Scientist: A tryptophan sits on a strand of this site, among several arginines. The target is a single-stranded DNA-binding protein from the Terrabacteria group.

Target sequence: MSVNRVVLVGRLTRDPEMRYTPSGVPVTQFGLAVNRFTRNEQGDYDVDFFNIVVWRKTAEFVSQYAKKGRLIAVDGRLQTRSWIDQTSGQKRSVVEIVGENVQLLDRRPDEADVQGAEPAEVPVSVVSTEAMADLPPTHEDVDPYEEDPFAEE

Starting nanobody: QVQLVESGGGLVQAGGSLRLSCAASGRTEEIKTQGWFRQAQGKEREFVATIFLEDGETYYTNSVKGRFTISRDDATNTVYLQMNSLKPEDTAIYYCAASVPDDDDMPDYDDTTIYWGQGTQVTVSS

The two are predicted to dock like this:
């Protein structure tokens, strides 16, 4: 038996939505943002984005309890998926991360006891679990913040 | 290679019950899920309920949770949908479906062969 295990800790890039395949199988796909330790030209830390696929009960769990910006741990495996591109005739492949277990690592505001104001003063989606103030998130592909403003704003 | 035959549809008043049956025949050993979909007039076919044959886990679309129950008889490869507390909105053609994933180790979103029955009409009058 071979070894194929992936463990990632990161934050969801959007609210996941569960859907059913044409055969009625629950599936949820979501993006996971994982910070690197290196900075880009703007002084932000680089960010890797991974696409995670979860099935059945894990898909229900994620769709119900994980929201954009939540810090989670994903334990699963890598899987290649290949096909022939109908336009080019070339074989294409992608590597997928199939999540087998998902753990919520931070407390949602509505899960905490009465905390008064915000549970955290800094935006959770900007601050990684390792670093604060000095280490803004970064990305490897030019613009992880094209959807979001720069960390300075 | 898998044939599905539905039965049990009909006309029922709101609040009533119906039980649909779907018998599978042919190469049934490869089936991983059996389930029900429905299509109301003018709408796309939508998922209703499914059961996984390996472990018996069931899943339901939200609008039928608590009212519909899917079950299966392994000996006859027959799936049932018990529909209780029926509403006029449940009126549709109900299709039985069986799926055979191409990858036995891991279901894939795009790699499933689906066999369909011909459908049975369920009409719920108000």

Colleague: All structures and binding effects here come from calculation, not experiment. Numbering runs sequentially along each chain, with no antibody scheme. That tryptophan is the target's Trp55, touched by the nanobody's CDR3. CDR2 meets the target's Arg56 and the helix after it, while framework residues cover the turn from Tyr20 to Gly24.

Scientist: Each variant edits the best nanobody so far. What does p.Glu57Asp + p.Asp110Arg do?

Colleague: It is predicted to bind better, and both edits carry forward. In CDR2, the shorter Asp57 keeps the salt bridge to target Arg56. In CDR3, Asp110 only grazed target Arg81, whereas Arg110 lies against Trp55 and forms a salt bridge with Glu96. These gains plausibly outweigh having Arg81's like charge nearby, though neither edit is tested alone.

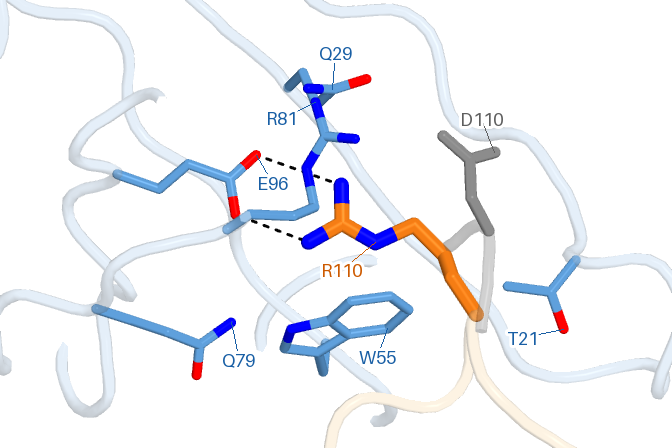
The p.Asp110Arg edit near target Trp55, Arg81 and Glu96, with the old side chain gray, the new one orange and target residues blue. Throughout, dashed lines are the polar contacts of just the one model drawn; only those that persist from model to model count as bonds in the text.

Scientist: And p.Ser99Asn + p.Pro107Ile, both in CDR3?

Colleague: Predicted binding is weaker, so neither stays. Asn99 turns a faint contact with target Ser23 into a hydrogen bond. Pro107 brushed target Arg77, while Ile107 rests on Trp55 and hydrogen-bonds to it through the backbone. The added contacts don't explain the loss.

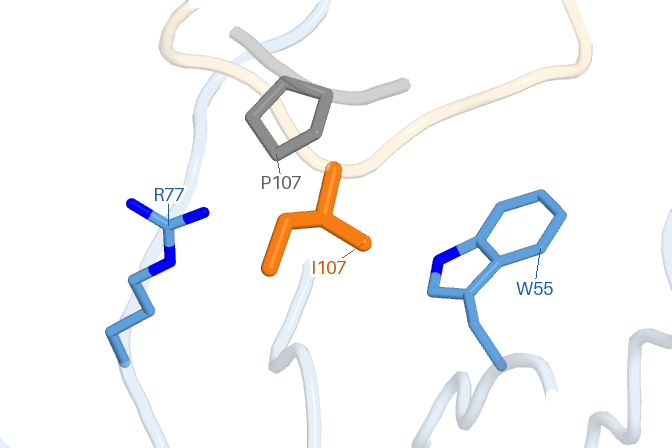
The p.Pro107Ile edit beside target Trp55 and Arg77.

Scientist: What about p.Phe52Tyr + p.Asp55Glu + p.Tyr109Phe?

Colleague: It is predicted to bind far worse, with no reliable placement on the target. In the best design so far, all three positions meet target Arg56: Asp55 by a salt bridge, Phe52 and Tyr109 by packing. Both rings also touch Val25, and Tyr109 reaches Trp55. Even conservative changes may upset this cluster, but the blame can't be divided.

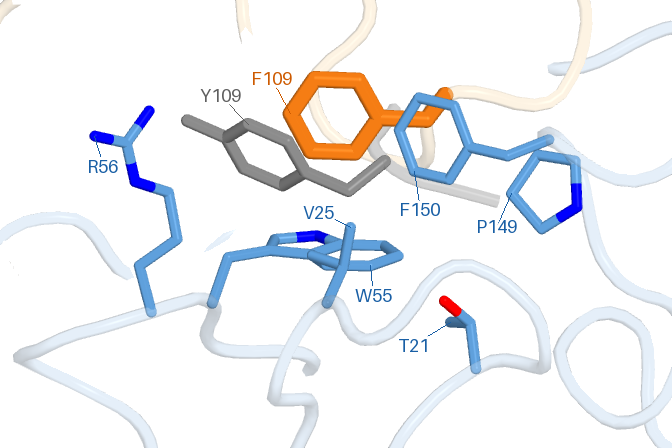
The p.Tyr109Phe edit with target Val25, Trp55 and Arg56.

Scientist: How does p.Ser99Ala + p.Met106Phe fare?

Colleague: The predicted effect is positive, making this the best design so far. Ala99 skims target Ser23, as serine did. Met106 lay against target Gln79, while Phe106 settles on Arg77. Aromatic rings pair well with arginine's flat, charged end, which may contribute here.

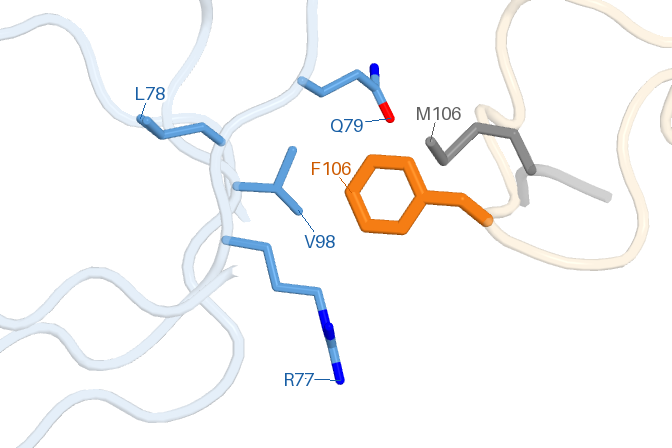
The p.Met106Phe edit beside target Arg77 and Gln79.

Scientist: And p.Phe52Leu + p.Ile114Met?

Colleague: Predicted binding is much weaker, and no dependable pose emerges. Leucine removes the ring that lay on target Val25 and Arg56. Methionine replaces the branched CDR3 side chain covering target Pro22 and Ser23. Both remain hydrophobic, so shape may matter as much as greasiness.

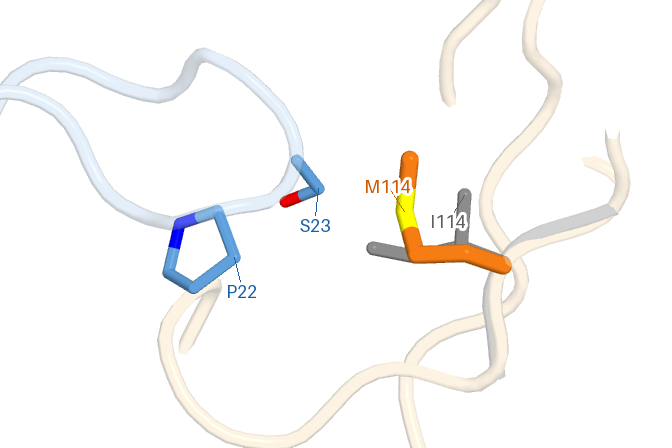
The p.Ile114Met edit by target Pro22 and Ser23, overlaid on the earlier design's pose.

Scientist: What happens with p.Thr33Leu + p.Phe52Trp + p.Asp57Trp?

Colleague: The predicted effect is strongly negative, with the docking left uncertain. Thr33, in CDR1, scarcely reached target Ser23. The tryptophans add bulk where Phe52 and Asp57 met target Arg56, and one removes a charge partner. Crowding or the missing salt bridge could be responsible.

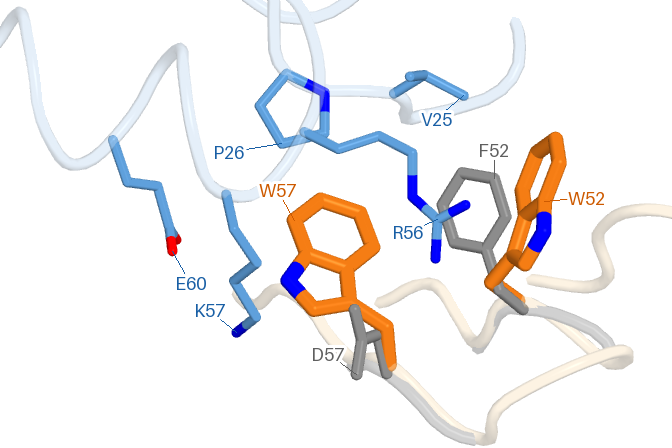
The p.Asp57Trp and p.Phe52Trp edits near target Val25, Arg56 and Lys57, overlaid on the earlier design's pose.

Scientist: How about p.Leu53Val + p.Pro107Gly + p.Arg110Glu?

Colleague: That variant is predicted to bind worse. Binder positions 53 and 107 make no lasting contact before or after. Glu110 gives up the salt bridge to target Glu96 and only grazes Trp55 and Glu153. That is the likeliest cause, although glycine could also loosen CDR3.

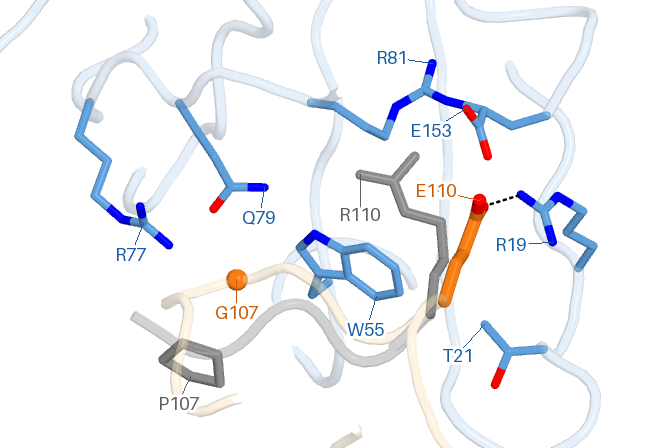
The p.Arg110Glu and p.Pro107Gly edits with target Trp55, Arg77, Arg81 and Glu153.

Scientist: And p.Phe106Asp + p.Tyr109Trp?

Colleague: Far weaker binding is predicted. Asp106 leaves target Arg77, despite their opposite charges, and just brushes Gln79. Trp109 keeps only a trace of contact with target Val25, losing Trp55 and Arg56. Two well-seated rings are lost together, which probably explains the drop.

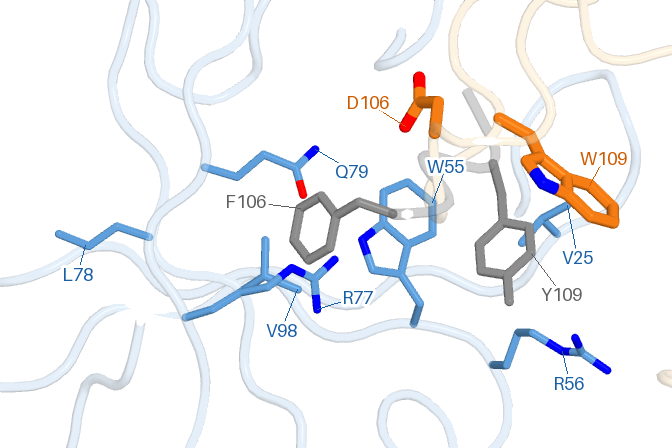
The p.Tyr109Trp and p.Phe106Asp edits near target Val25, Trp55, Arg56 and Arg77.

Scientist: What does p.Asp55Ser + p.Tyr109Arg give?

Colleague: It is predicted to bind much worse, and the complex cannot be modelled with confidence. Serine cannot keep Asp55's salt bridge to target Arg56, while arginine puts a positive charge where Tyr109 lay against that same residue. Both changes plausibly work against Arg56.

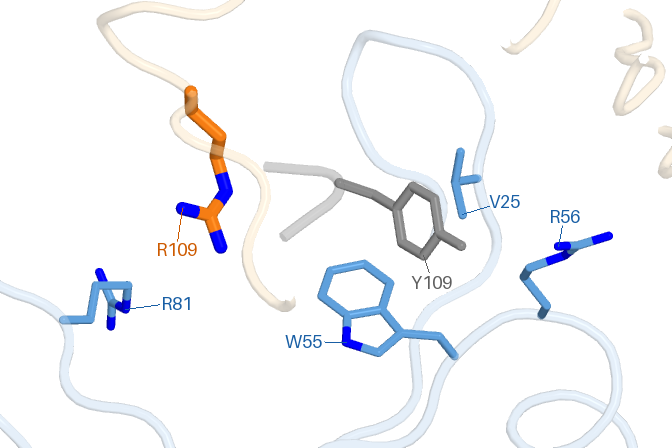
The p.Tyr109Arg edit by target Val25, Trp55 and Arg56, overlaid on the earlier design's pose.

Scientist: And p.Phe106Asp + p.Arg110Asp?

Colleague: The predicted effect is negative, and large. Asp106 holds no stable contact. Asp110 hydrogen-bonds to target His139 instead of engaging Trp55, Arg81 and Glu96. Short acids seem poor substitutes for these broad packing surfaces, even near the target's arginines.

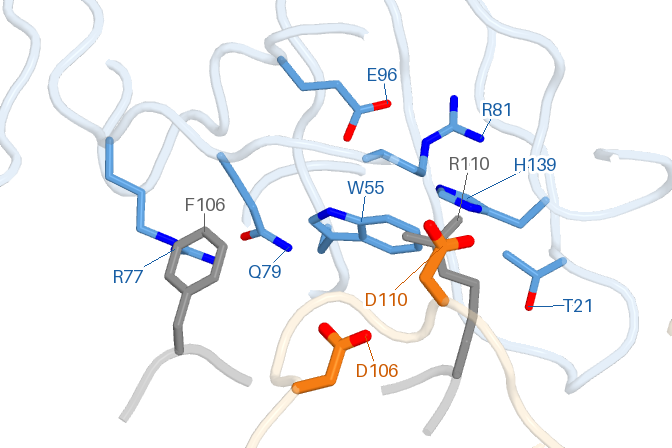
The p.Arg110Asp and p.Phe106Asp edits with target Trp55, Arg77, Glu96 and His139.

Scientist: What about p.Asp57Glu + p.Arg110Glu?

Colleague: Predicted binding is weaker. Glu57 keeps the same contacts with target Arg56 and Lys57, but Glu110 loses Trp55 and Glu96 and hardly reaches Arg81. Binder Asp105 gains a salt bridge to target Arg77, while binder Asp108 loses a hydrogen bond to Gln79. The unchanged contacts at 57 point toward position 110.

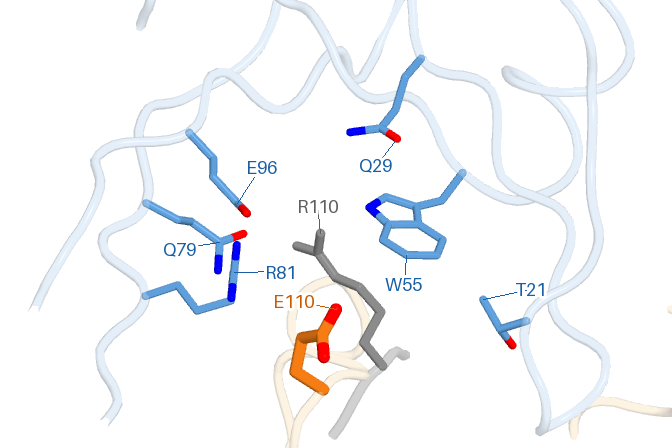
The p.Arg110Glu edit near target Trp55, Arg81 and Glu96.

Scientist: How does p.Tyr59Arg + p.Ile114Glu do?

Colleague: It is predicted to bind far worse, with no trustworthy pose. Tyr59, in CDR2, touched target Pro26, Arg56, Lys57 and Glu60, and hydrogen-bonded to the Lys57 backbone. Arginine brings positive charge beside two basic residues, and Glu114 puts charge against target Pro22. Either could be costly.

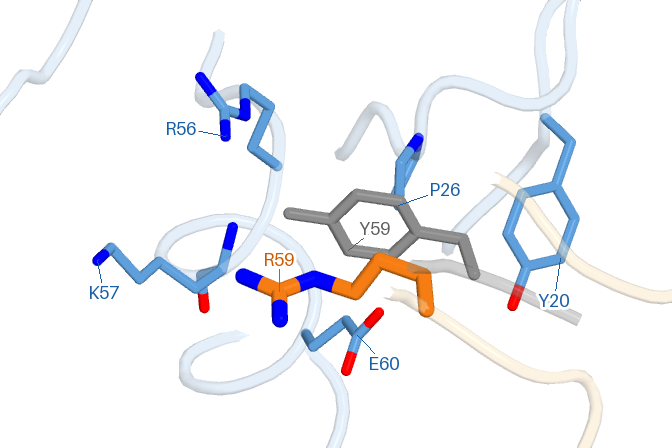
The p.Tyr59Arg edit with target Pro26, Arg56, Lys57 and Glu60.

Scientist: And p.Tyr59Ile + p.Tyr109His?

Colleague: Predicted binding falls steeply, and the placement is unresolved. Isoleucine has neither Tyr59's ring nor its hydroxyl. Histidine is smaller and more polar than Tyr109, and may not span target Val25, Trp55 and Arg56.

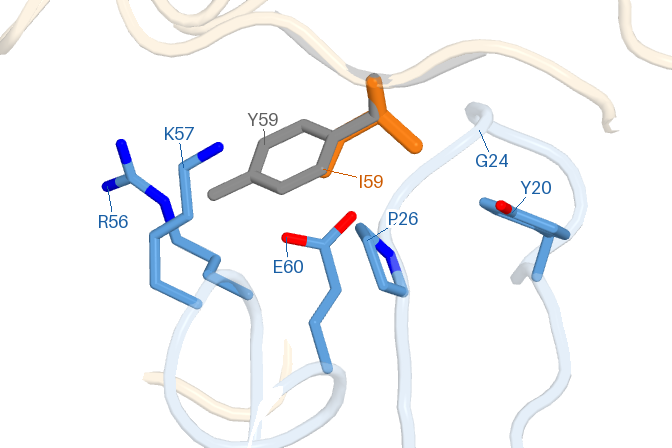
The p.Tyr59Ile edit by target Pro26, Arg56, Lys57 and Glu60, overlaid on the earlier design's pose.

Scientist: What comes of p.Thr50Ile + p.Arg110Lys?

Colleague: The predicted effect is negative, and the nanobody shifts. In CDR2, Ile50 still touches target Gly24 but loses threonine's hydrogen bond to its backbone. Lys110 merely skims target Ser82, abandoning Trp55 and Glu96, and binder Tyr109 slips off target Arg56. Positive charge alone may not suffice at 110, though Ile50 could also drive the shift.

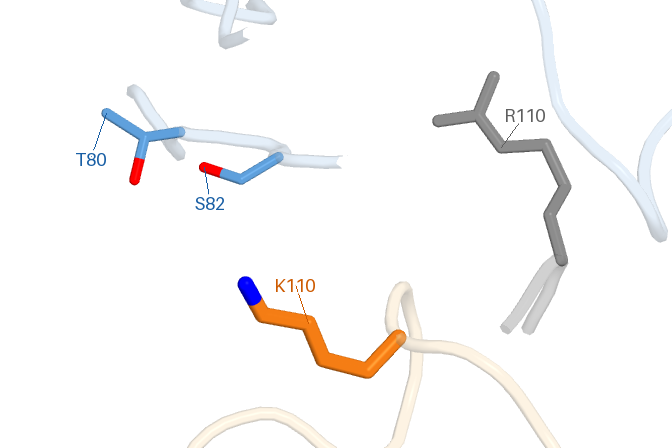
The p.Arg110Lys edit near target Thr80 and Ser82, with the old binder overlaid on the new pose.

Scientist: And p.Glu30Lys + p.Asp55Glu + p.Phe106His?

Colleague: This is predicted to bind better, so all three are kept. Position 30, in CDR1, has no steady target contact either way. Glu55 preserves the salt bridge to target Arg56, and His106 keeps a ring on Arg77. Binder Tyr109 gains a hydrogen bond to target Arg56, while binder Asp108 loses one to Gln79. No single edit can take the credit.

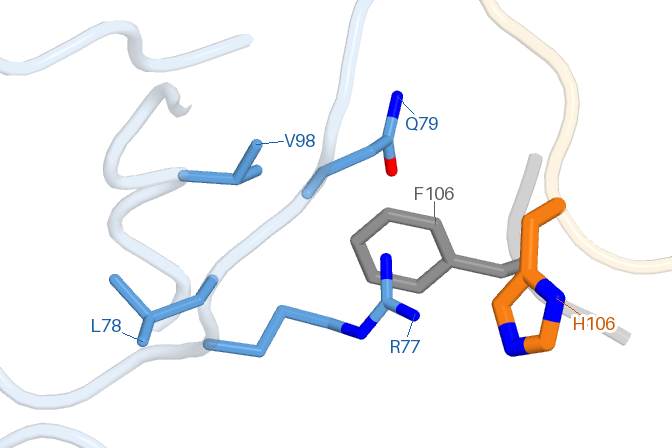
The p.Phe106His edit beside target Arg77 and Gln79.

Scientist: What about p.Glu55Asp + p.Arg110Met?

Colleague: Predicted binding is far weaker, and the pose moves. Asp55 still pairs with target Arg56. Met110 touches target Trp55, Pro144 and Glu147, but cannot form a salt bridge with Glu96. The binder also loses Thr50's hydrogen bond and His106's packing. Since Asp55 served in earlier leading designs, methionine is the likelier culprit.

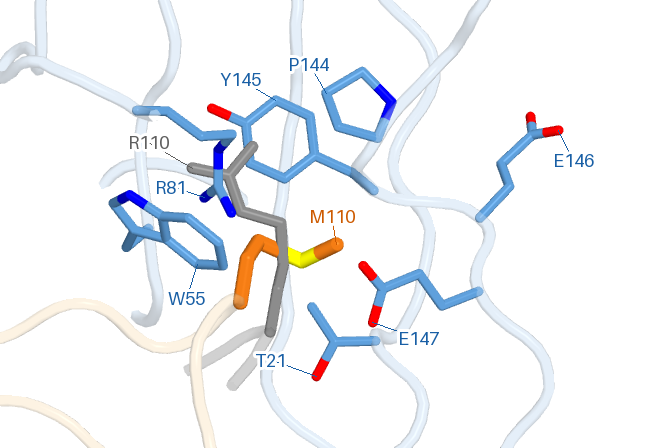
The p.Arg110Met edit with target Trp55, Arg81, Pro144 and Glu147.

Scientist: Which design is best overall?

Colleague: The one carrying p.Glu30Lys + p.Asp55Glu + p.Glu57Asp + p.Ser99Ala + p.Met106His + p.Asp110Arg. It is predicted to bind far better than the start, with moderate confidence in the modelled interface.

Final nanobody: QVQLVESGGGLVQAGGSLRLSCAASGRTEKIKTQGWFRQAQGKEREFVATIFLEEGDTYYTNSVKGRFTISRDDATNTVYLQMNSLKPEDTAIYYCAAAVPDDDDHPDYRDTTIYWGQGTQVTVSS

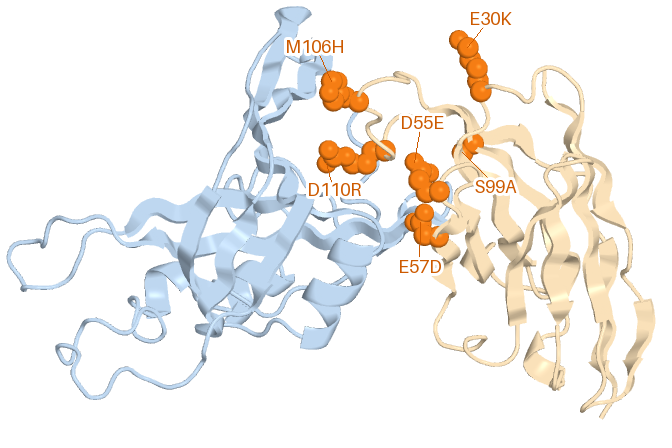
The whole final complex, with the target pale blue, the binder pale orange and side chains that differ from the start as orange spheres.

Scientist: So what does this target want from a binder?

Colleague: The predictions favor surrounding target Arg56 with acids at binder positions 55 and 57, plus Phe52, Tyr59 and Tyr109. They favor arginine at 110, lying on target Trp55 and pairing with Glu96, and a ring at 106 against target Arg77. Binder Phe37, Phe47 and Ile114 give the target's turn hydrophobic cover, while Thr50 hydrogen-bonds to its Gly24 backbone.

Because edits come in groups, individual roles remain inferences. Still, the predictions argue against aspartate at 106, replacing Arg110 even with lysine, and changing the rings at 52, 59 or 109, even for similar ones.